Client: What is the target, and where does the binder sit?

Consultant: It is a bacterial leucine dehydrogenase. The site combines exposed hydrophobic side chains, loop backbone and charged residues. All structures and binding changes here are computed predictions, not laboratory measurements.

Client: Here is the target sequence: MSIFSHSAYDKHEQVAFYQDAKSGLKAIIAVHNTNLGPSLGGCRMWPYADDGEALNDVLRLSRGMTYKSAMAGLKLGGGKSVIIGDPRKEKTPELLRAMGEFINTLGGRYITAEDSGTSVADMSIIGETTEYVSGLFAGSEYGGDPSPSTAYGVFVGLKAAVEHRWGKTDLTGLKVSIQGVGNVGFRLGKLLKDAGAELFVTDIFQDNIDRAVTELGAIAVTADEIFDLDVDLFAPCAMGAILNDDTISRLKVGAVAGAANNQLAEERHAAALREKGILYAPDYVINAGGIIDVYYQQKGDYDAAEVRAHIEEIGSTMKEVFERADETGETTAHVADRIAEERFGHHSVTGDTENKSGTVAA

And the starting 72-residue minibinder: RRARVYIRDEDGKVLLSYEIDKEQIFDIFRQFRSQDDFVEVEFFLLSPNTFQERNVTRSGKTYYIEAVVEED

Backbone model:
Amino acid sequence: MSIFSHSAYDKHEQVAFYQDAKSGLKAIIAVHNTNLGPSLGGCRMWPYADDGEALNDVLRLSRGMTYKSAMAGLKLGGGKSVIIGDPRKEKTPELLRAMGEFINTLGGRYITAEDSGTSVADMSIIGETTEYVSGLFAGSEYGGDPSPSTAYGVFVGLKAAVEHRWGKTDLTGLKVSIQGVGNVGFRLGKLLKDAGAELFVTDIFQDNIDRAVTELGAIAVTADEIFDLDVDLFAPCAMGAILNDDTISRLKVGAVAGAANNQLAEERHAAALREKGILYAPDYVINAGGIIDVYYQQKGDYDAAEVRAHIEEIGSTMKEVFERADETGETTAHVADRIAEERFGHHSVTGDTENKSGTVAA
Amino acid sequence: RRARVYIRDEDGKVLLSYEIDKEQIFDIFRQFRSQDDFVEVEFFLLSPNTFQERNVTRSGKTYYIEAVVEED
Repeated sequence: MSIFSHSAYDKHEQVAFYQDAKSGLKAIIAVHNTNLGPSLGGCRMWPYADDGEALNDVLRLSRGMTYKSAMAGLKLGGGKSVIIGDPRKEKTPELLRAMGEFINTLGGRYITAEDSGTSVADMSIIGETTEYVSGLFAGSEYGGDPSPSTAYGVFVGLKAAVEHRWGKTDLTGLKVSIQGVGNVGFRLGKLLKDAGAELFVTDIFQDNIDRAVTELGAIAVTADEIFDLDVDLFAPCAMGAILNDDTISRLKVGAVAGAANNQLAEERHAAALREKGILYAPDYVINAGGIIDVYYQQKGDYDAAEVRAHIEEIGSTMKEVFERADETGETTAHVADRIAEERFGHHSVTGDTENKSGTVAA
Repeated sequence: RRARVYIRDEDGKVLLSYEIDKEQIFDIFRQFRSQDDFVEVEFFLLSPNTFQERNVTRSGKTYYIEAVVEED
């Protein structure tokens, strides 16, 4: 199998393979796109069954970060790194320093962060041999909890969906089912309740259900029942792949707008939602409030009003997605990807980088 | 290839199960960790086709998320 013919390859600017016999490091870095700024993505350490699985992850996830950053209006491209190995047995300071040396050879085109199998402490060790380390995905350890910002972004995007689907700006009496009322879903529920919505909730953790019932006046339902409810809007805020053949056939809602990543089980399910007349708010667009908040925390000189204004742009971005989907007849998922591609493909070569802010990245 | 995900409590009771593409396993495990305030996380490769993660909440409750890859 060659890299350029790999099914997950999509014009990735650079894919680098590195081995260090002394430390035992085997790693792959993918830089997908740097038109909006340096690539950023987590460093995953996992006991992959083979190198092909590691390569597939690094290609797929680096690309996803480019799309997410573009739609969130961040001055970052998408990158990803993987370390092949068992983090419980093979993760040593020497291996992490070797990883930092590897990252450093890319000259700032890739900025690493924590992901599955690595920690903030591991990023400090990697940071001994490279300056290209970010705390972006470790928000709670470098600043405040991003869950309120994630919930606010979903709320703003949800209001855009309600306005597009029903022509309403008032949420009074709107019936909303929320799957998952943990850190983000509970805060979304609070925003919806305060706006006059009627809430139906489920969660695999009973304590979360009890809290939502007690504090928000929510109506508890079972994990299975939530798909059968006669409500206006479904907000998936827990597990991914929840929009599948079974659940879509059961849903009676006019719109789906929630915080969960990877909500569609397969790409074809966006078309299935559209065929049922269900408005779908693309997950990586609507759930970007947290990464926006953490981006500003890492940037320095945190200004809460500026962050809030940036998160509110999720609403206008969502409106653009919905309007273009109506105009072209494409799914909202496809339209979101096209808008992302327009945003990161329009890089200026004149020395000033024009984006929504007009700021030149270092 | 496909995988079946199971979420279990500490007694082994299935709280949720569903089917995913194998490539989504690590993303699903990461999403599960974000659903509560988990303070202990331990990964197991139980067999070539069976991935499991033990997750303990701040309150001390243990949950397992398991992915079983289907043979073709």

How does tyrosine in place of the binder's Arg2 compare with the start?

Consultant: It is predicted to match the reference closely, the reference being the best design so far. Arg2, on the first strand, forms a salt bridge with target Glu266, while tyrosine finds no lasting partner. New packing elsewhere, against target Trp46 and Arg88, may compensate. Arg2 stays.

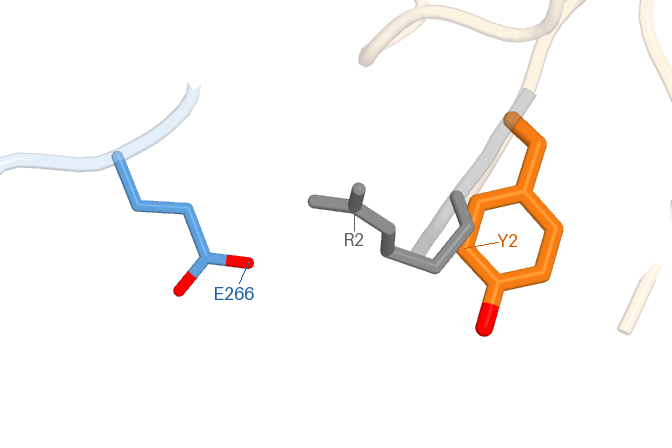
Tyrosine in place of Arg2 near target Glu266, with the old side chain gray, the new one orange and target residues blue. Only one of the repeated predictions is pictured each time, with dashes for its possible hydrogen bonds; the discussion ignores those that don't recur across predictions.

Client: Is the binder better with leucine in place of Asp21 and glutamine in place of Phe44?

Consultant: Yes, it is predicted to be far better, and it becomes the reference. On the second strand, Leu21 rests against target Glu266, where aspartate had no stable contact. Removing a negative charge near that glutamate plausibly helps. Position 44, on the third strand, has no consistent partner before or after, but this step cannot divide the credit.

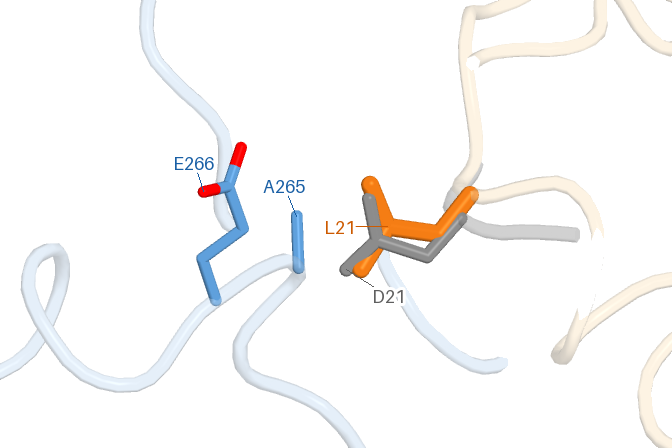
Leucine in place of Asp21, beside target Ala265 and Glu266.

Client: Would asparagine in place of Arg2 be preferred?

Consultant: No, the reference is expected to bind better. Asparagine avoids arginine's proximity to the positive target Arg268 but gives up the Glu266 salt bridge. Tyrosine lost that bridge harmlessly in the starting design, so the bridge alone is an incomplete explanation.

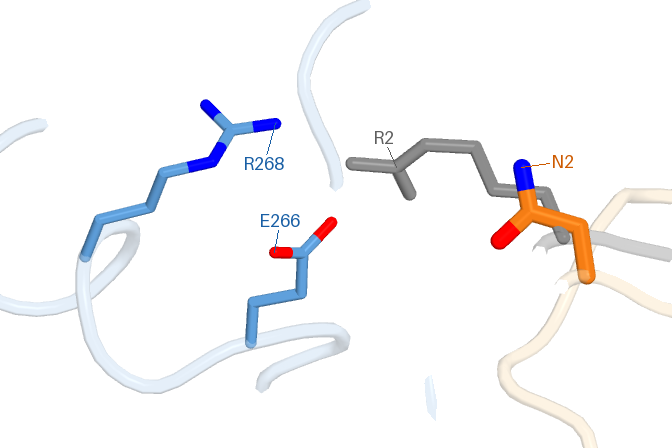
Asparagine in place of Arg2, with target Glu266 and Arg268.

Client: What is the expected outcome of isoleucine in place of Tyr63?

Consultant: Probably diminished binding. Both residues touch target Phe205 from the fifth strand, but with isoleucine the binder's Phe32 leaves Phe205 and its Leu15 leaves target Ile204. The broad ring may hold this hydrophobic cluster together better.

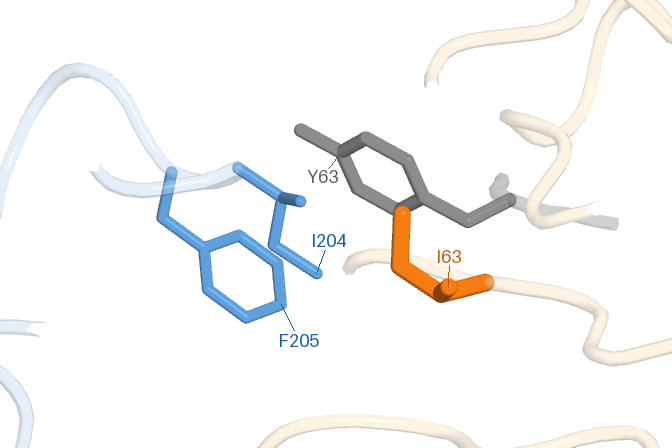
Isoleucine in place of Tyr63, by target Ile204 and Phe205.

Client: How does phenylalanine in place of Ile20, with tyrosine in place of Lys22, compare?

Consultant: Its predicted affinity falls far short of the reference. On the second strand, Ile20 only grazes target Ala241, whereas phenylalanine lies against Gly240 and Ala241. In the helix, Lys22's salt bridge to target Glu53 becomes a hydrogen bond. Losing that charge may outweigh the added packing, though neither swap is isolated.

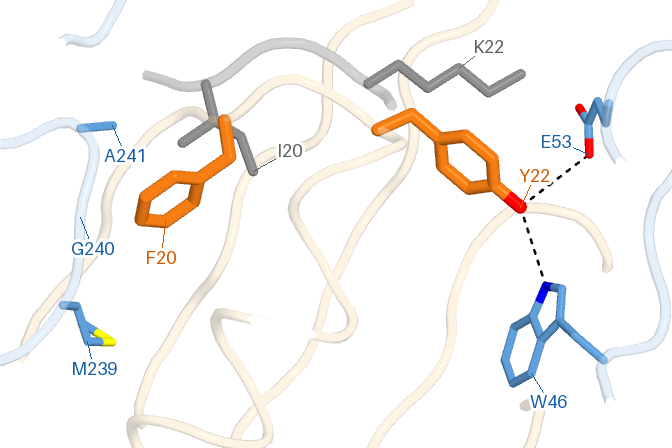
Phenylalanine in place of Ile20 and tyrosine in place of Lys22, with target Glu53, Gly240 and Ala241.

Client: Does phenylalanine in place of Tyr18 make a better binder?

Consultant: No, it is modelled as a poorer one. This second-strand tyrosine hydrogen-bonds to the backbone of target Gly240 and contacts Ala241 and Ile242. Phenylalanine, lacking the hydroxyl, settles against Met239 instead. In this reference, the hydroxyl seems to help position the ring.

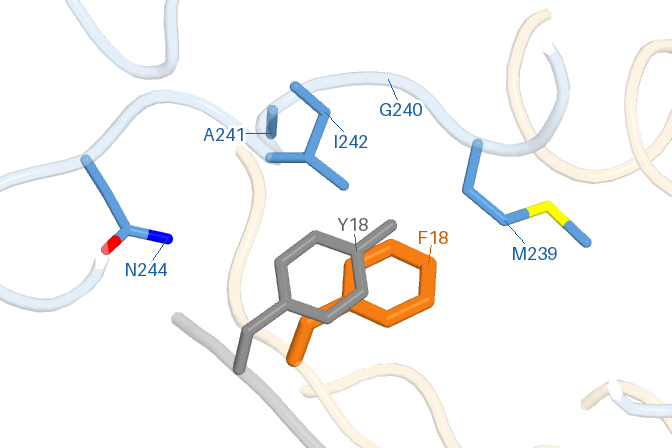
Phenylalanine in place of Tyr18, along target Met239 to Ile242.

Client: Would tyrosine in place of Asp27, plus tryptophan in place of Gln35, be preferred?

Consultant: No, the reference is predicted to bind far better. Both positions are in the helix. Asp27 forms salt bridges with target Arg44 and Arg60, whereas tyrosine hydrogen-bonds to Arg60 and touches Asn262 and Val360. Position 35 moves from target Phe205 and Ala238 to Gly290, and the whole binder shifts. Lost charge and added bulk could both contribute.

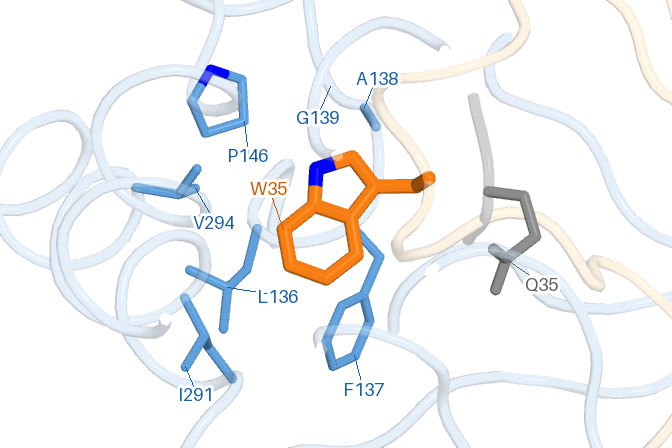
Tryptophan in place of Gln35, with the old binder overlaid on the new pose, near target Phe137, Ile291 and Val294.

Client: What should I expect from tryptophan in place of Asp27 alone?

Consultant: Probably much weaker binding. The ring lies against target Asn262, the bridges to Arg44 and Arg60 disappear, and the binder again moves. A small acid apparently suits these arginines far better than a large neutral ring.

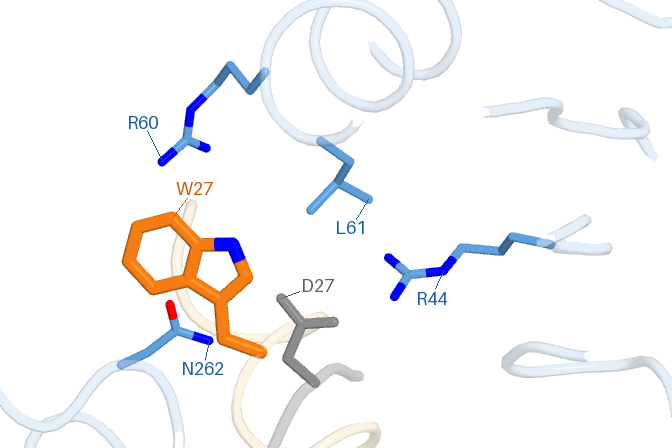
Tryptophan in place of Asp27, among target Arg44, Arg60 and Asn262.

Client: How does tyrosine in place of Leu21, with valine in place of Phe32, compare?

Consultant: It falls far below the reference in predicted affinity. Tyr21 keeps the contact with target Glu266 and adds a hydrogen bond. In the helix, Phe32 spans target Ile204, Phe205 and Met239, while valine merely brushes Ala238 and Met239. An underfilled hydrophobic patch is the likelier cause, although the swaps come together.

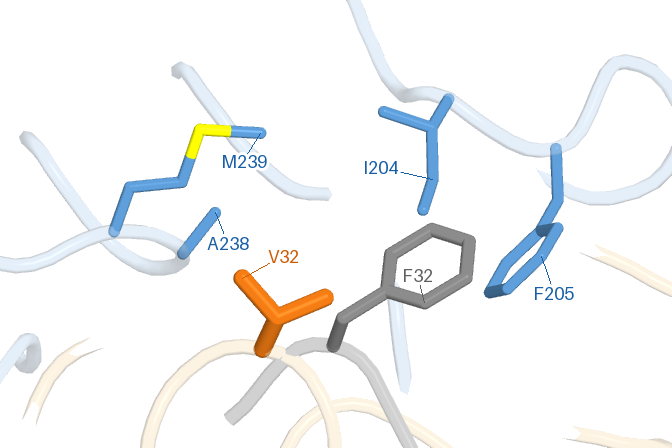
Valine in place of Phe32, facing target Ile204, Phe205, Ala238 and Met239.

Client: Is it better with glutamine in place of Lys22 and isoleucine in place of Arg33?

Consultant: No, it is computed to be a much poorer binder. These helix swaps remove the salt bridge to target Glu53 and a glancing contact with Ser116, respectively, and neither new residue finds a partner. Binder Asp27 also loses target Arg44. Weakened charge pairing is a reasonable explanation.

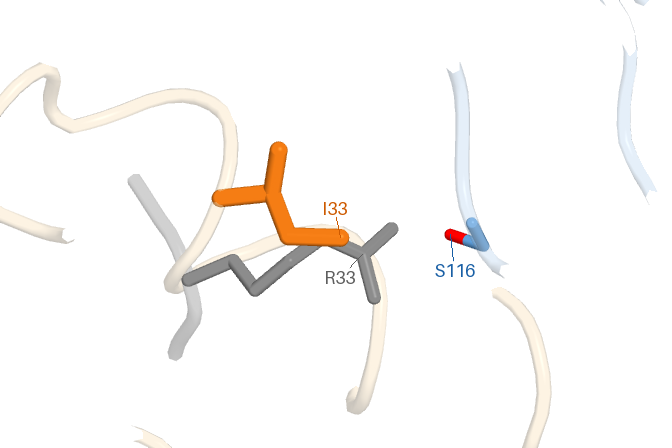
Isoleucine in place of Arg33 near target Ser116, with the old binder overlaid on the new pose.

Client: Would methionine in place of Tyr18, with tyrosine in place of Lys22, be preferred?

Consultant: No, the reference is expected to bind much better. Methionine keeps target Ala241 but loses Ile242 and the Gly240 hydrogen bond. Tyr22 touches and hydrogen-bonds to target Glu53 without complementing its charge. Each variant lacking Lys22 fares badly, suggesting its charge matters, but each carries another swap.

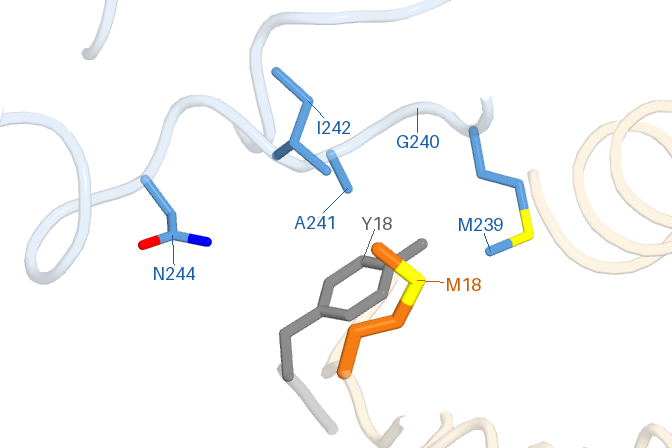
Methionine in place of Tyr18, beside target Gly240, Ala241 and Ile242.

Client: What is expected of glycine in place of Asp27 and isoleucine in place of Phe43?

Consultant: Probably a large loss of binding. Glycine trades the arginine salt bridges for a backbone hydrogen bond to target Asn262, and the binder repositions. On the third strand, Ile43 retains target Trp46 and reaches Ser116, but loses a backbone hydrogen bond to Arg88. This fits a need for Asp27, without clearing the other swap.

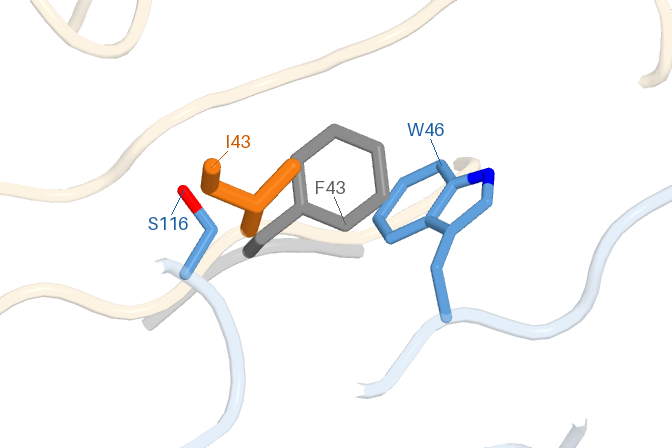
Isoleucine in place of Phe43 near target Trp46 and Ser116, with the old binder overlaid on the new pose.

Client: How does proline in place of Phe26 compare?

Consultant: It is predicted to outperform the reference, and it is carried forward. Proline preserves the packing against target Arg44 and Trp46 and adds a backbone hydrogen bond to Ser116. Nearby, binder Ile25 reaches Trp46, while Glu23 gains a hydrogen bond to target Asn56 and a salt bridge to Arg60. Proline often disrupts helices, but this early in the helix its compact ring may let its neighbors sit closer.

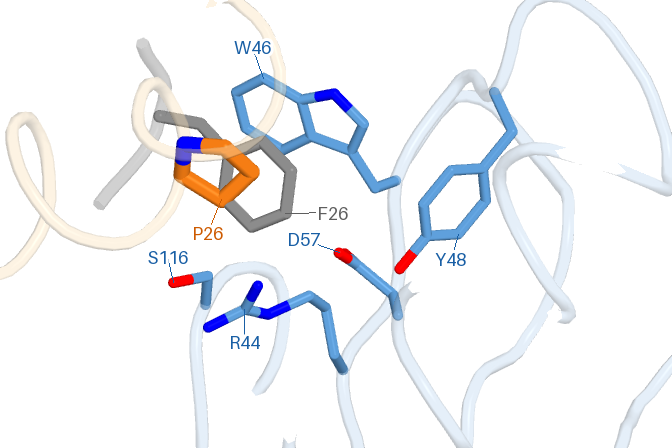
Proline in place of Phe26, with target Arg44, Trp46 and Ser116.

Client: Does phenylalanine in place of Gln31 give a better binder?

Consultant: No, the prediction is far poorer. From the helix, Gln31 hydrogen-bonds to the backbone of target Gly240 and Asn261. Phenylalanine keeps the Met239 contact and adds Ala238, but its ring cannot make those bonds, which probably explains much of the loss.

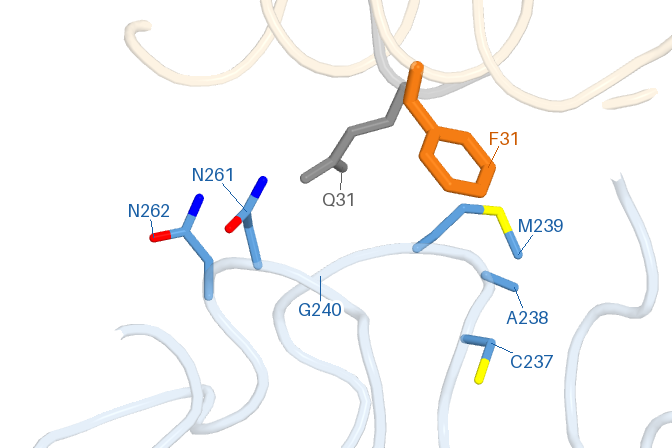
Phenylalanine in place of Gln31, among target Ala238, Met239, Gly240 and Asn261.

Client: Would that same swap, together with phenylalanine in place of Gln44, be preferred?

Consultant: No, the reference is modelled to bind better, though the gap is smaller. Position 31 loses the same hydrogen bonds, and either residue at 44 lies against target Arg88. The contacts do not explain the milder loss.

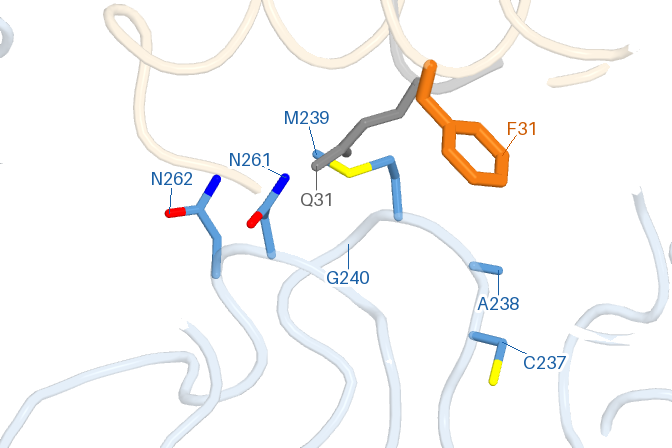
Phenylalanine in place of Gln31 in the paired variant, with target Ala238, Met239, Gly240 and Asn261.

Client: What is expected of phenylalanine in place of Tyr18, with proline in place of Leu21?

Consultant: Probably unchanged binding, so the reference stays. Phe18 again exchanges the Gly240 hydrogen bond for contact with target Met239, and Pro21 loses touch with target Glu266. The contacts do not show why this is tolerated when Phe18 alone hurt the earlier reference.

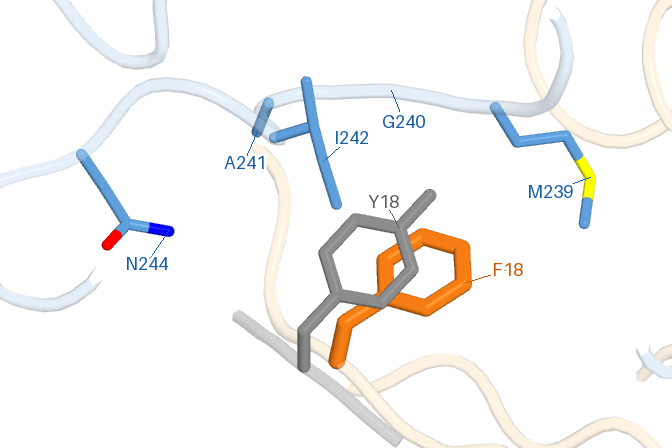
Phenylalanine in place of Tyr18 in the paired variant, along target Met239 to Ile242.

Client: Which design is best overall?

Consultant: The one carrying Leu21, Pro26 and Gln44. It is predicted to bind far better than the start, with a confidently modelled interface. Its sequence is: RRARVYIRDEDGKVLLSYEILKEQIPDIFRQFRSQDDFVEVEFQLLSPNTFQERNVTRSGKTYYIEAVVEED

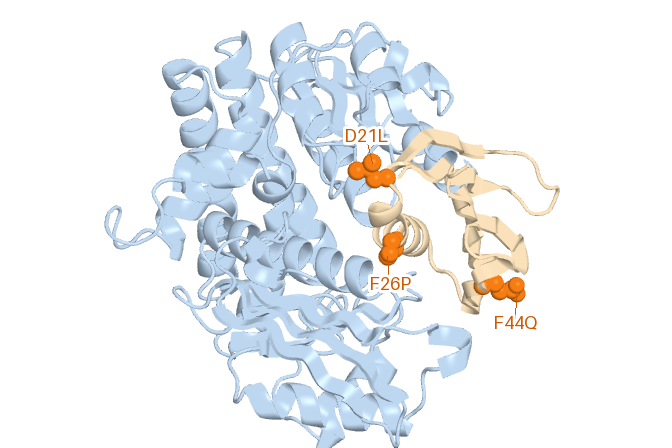
The final complex, with the target pale blue, the binder pale orange and side chains that differ from the start as orange spheres.

Client: What does this target want from a binder?

Consultant: The predictions favor a helix with a small acid at 27 facing target Arg44, glutamine at 31 to bond with loop backbone, and proline over phenylalanine at 26, beside target Trp46. Paired swaps also suggest a positive charge at 22 for target Glu53 and a large hydrophobic ring at 32, which joins binder Tyr63 around target Phe205.

On the strands, the predictions lean toward Arg2, Tyr18 and an uncharged residue at 21, but these preferences depend on context, and Gln44 has no demonstrated benefit of its own. They disfavor shrinking the aromatic side chains around target Phe205 and, above all, replacing the helix's salt bridges and hydrogen bonds with aromatic bulk.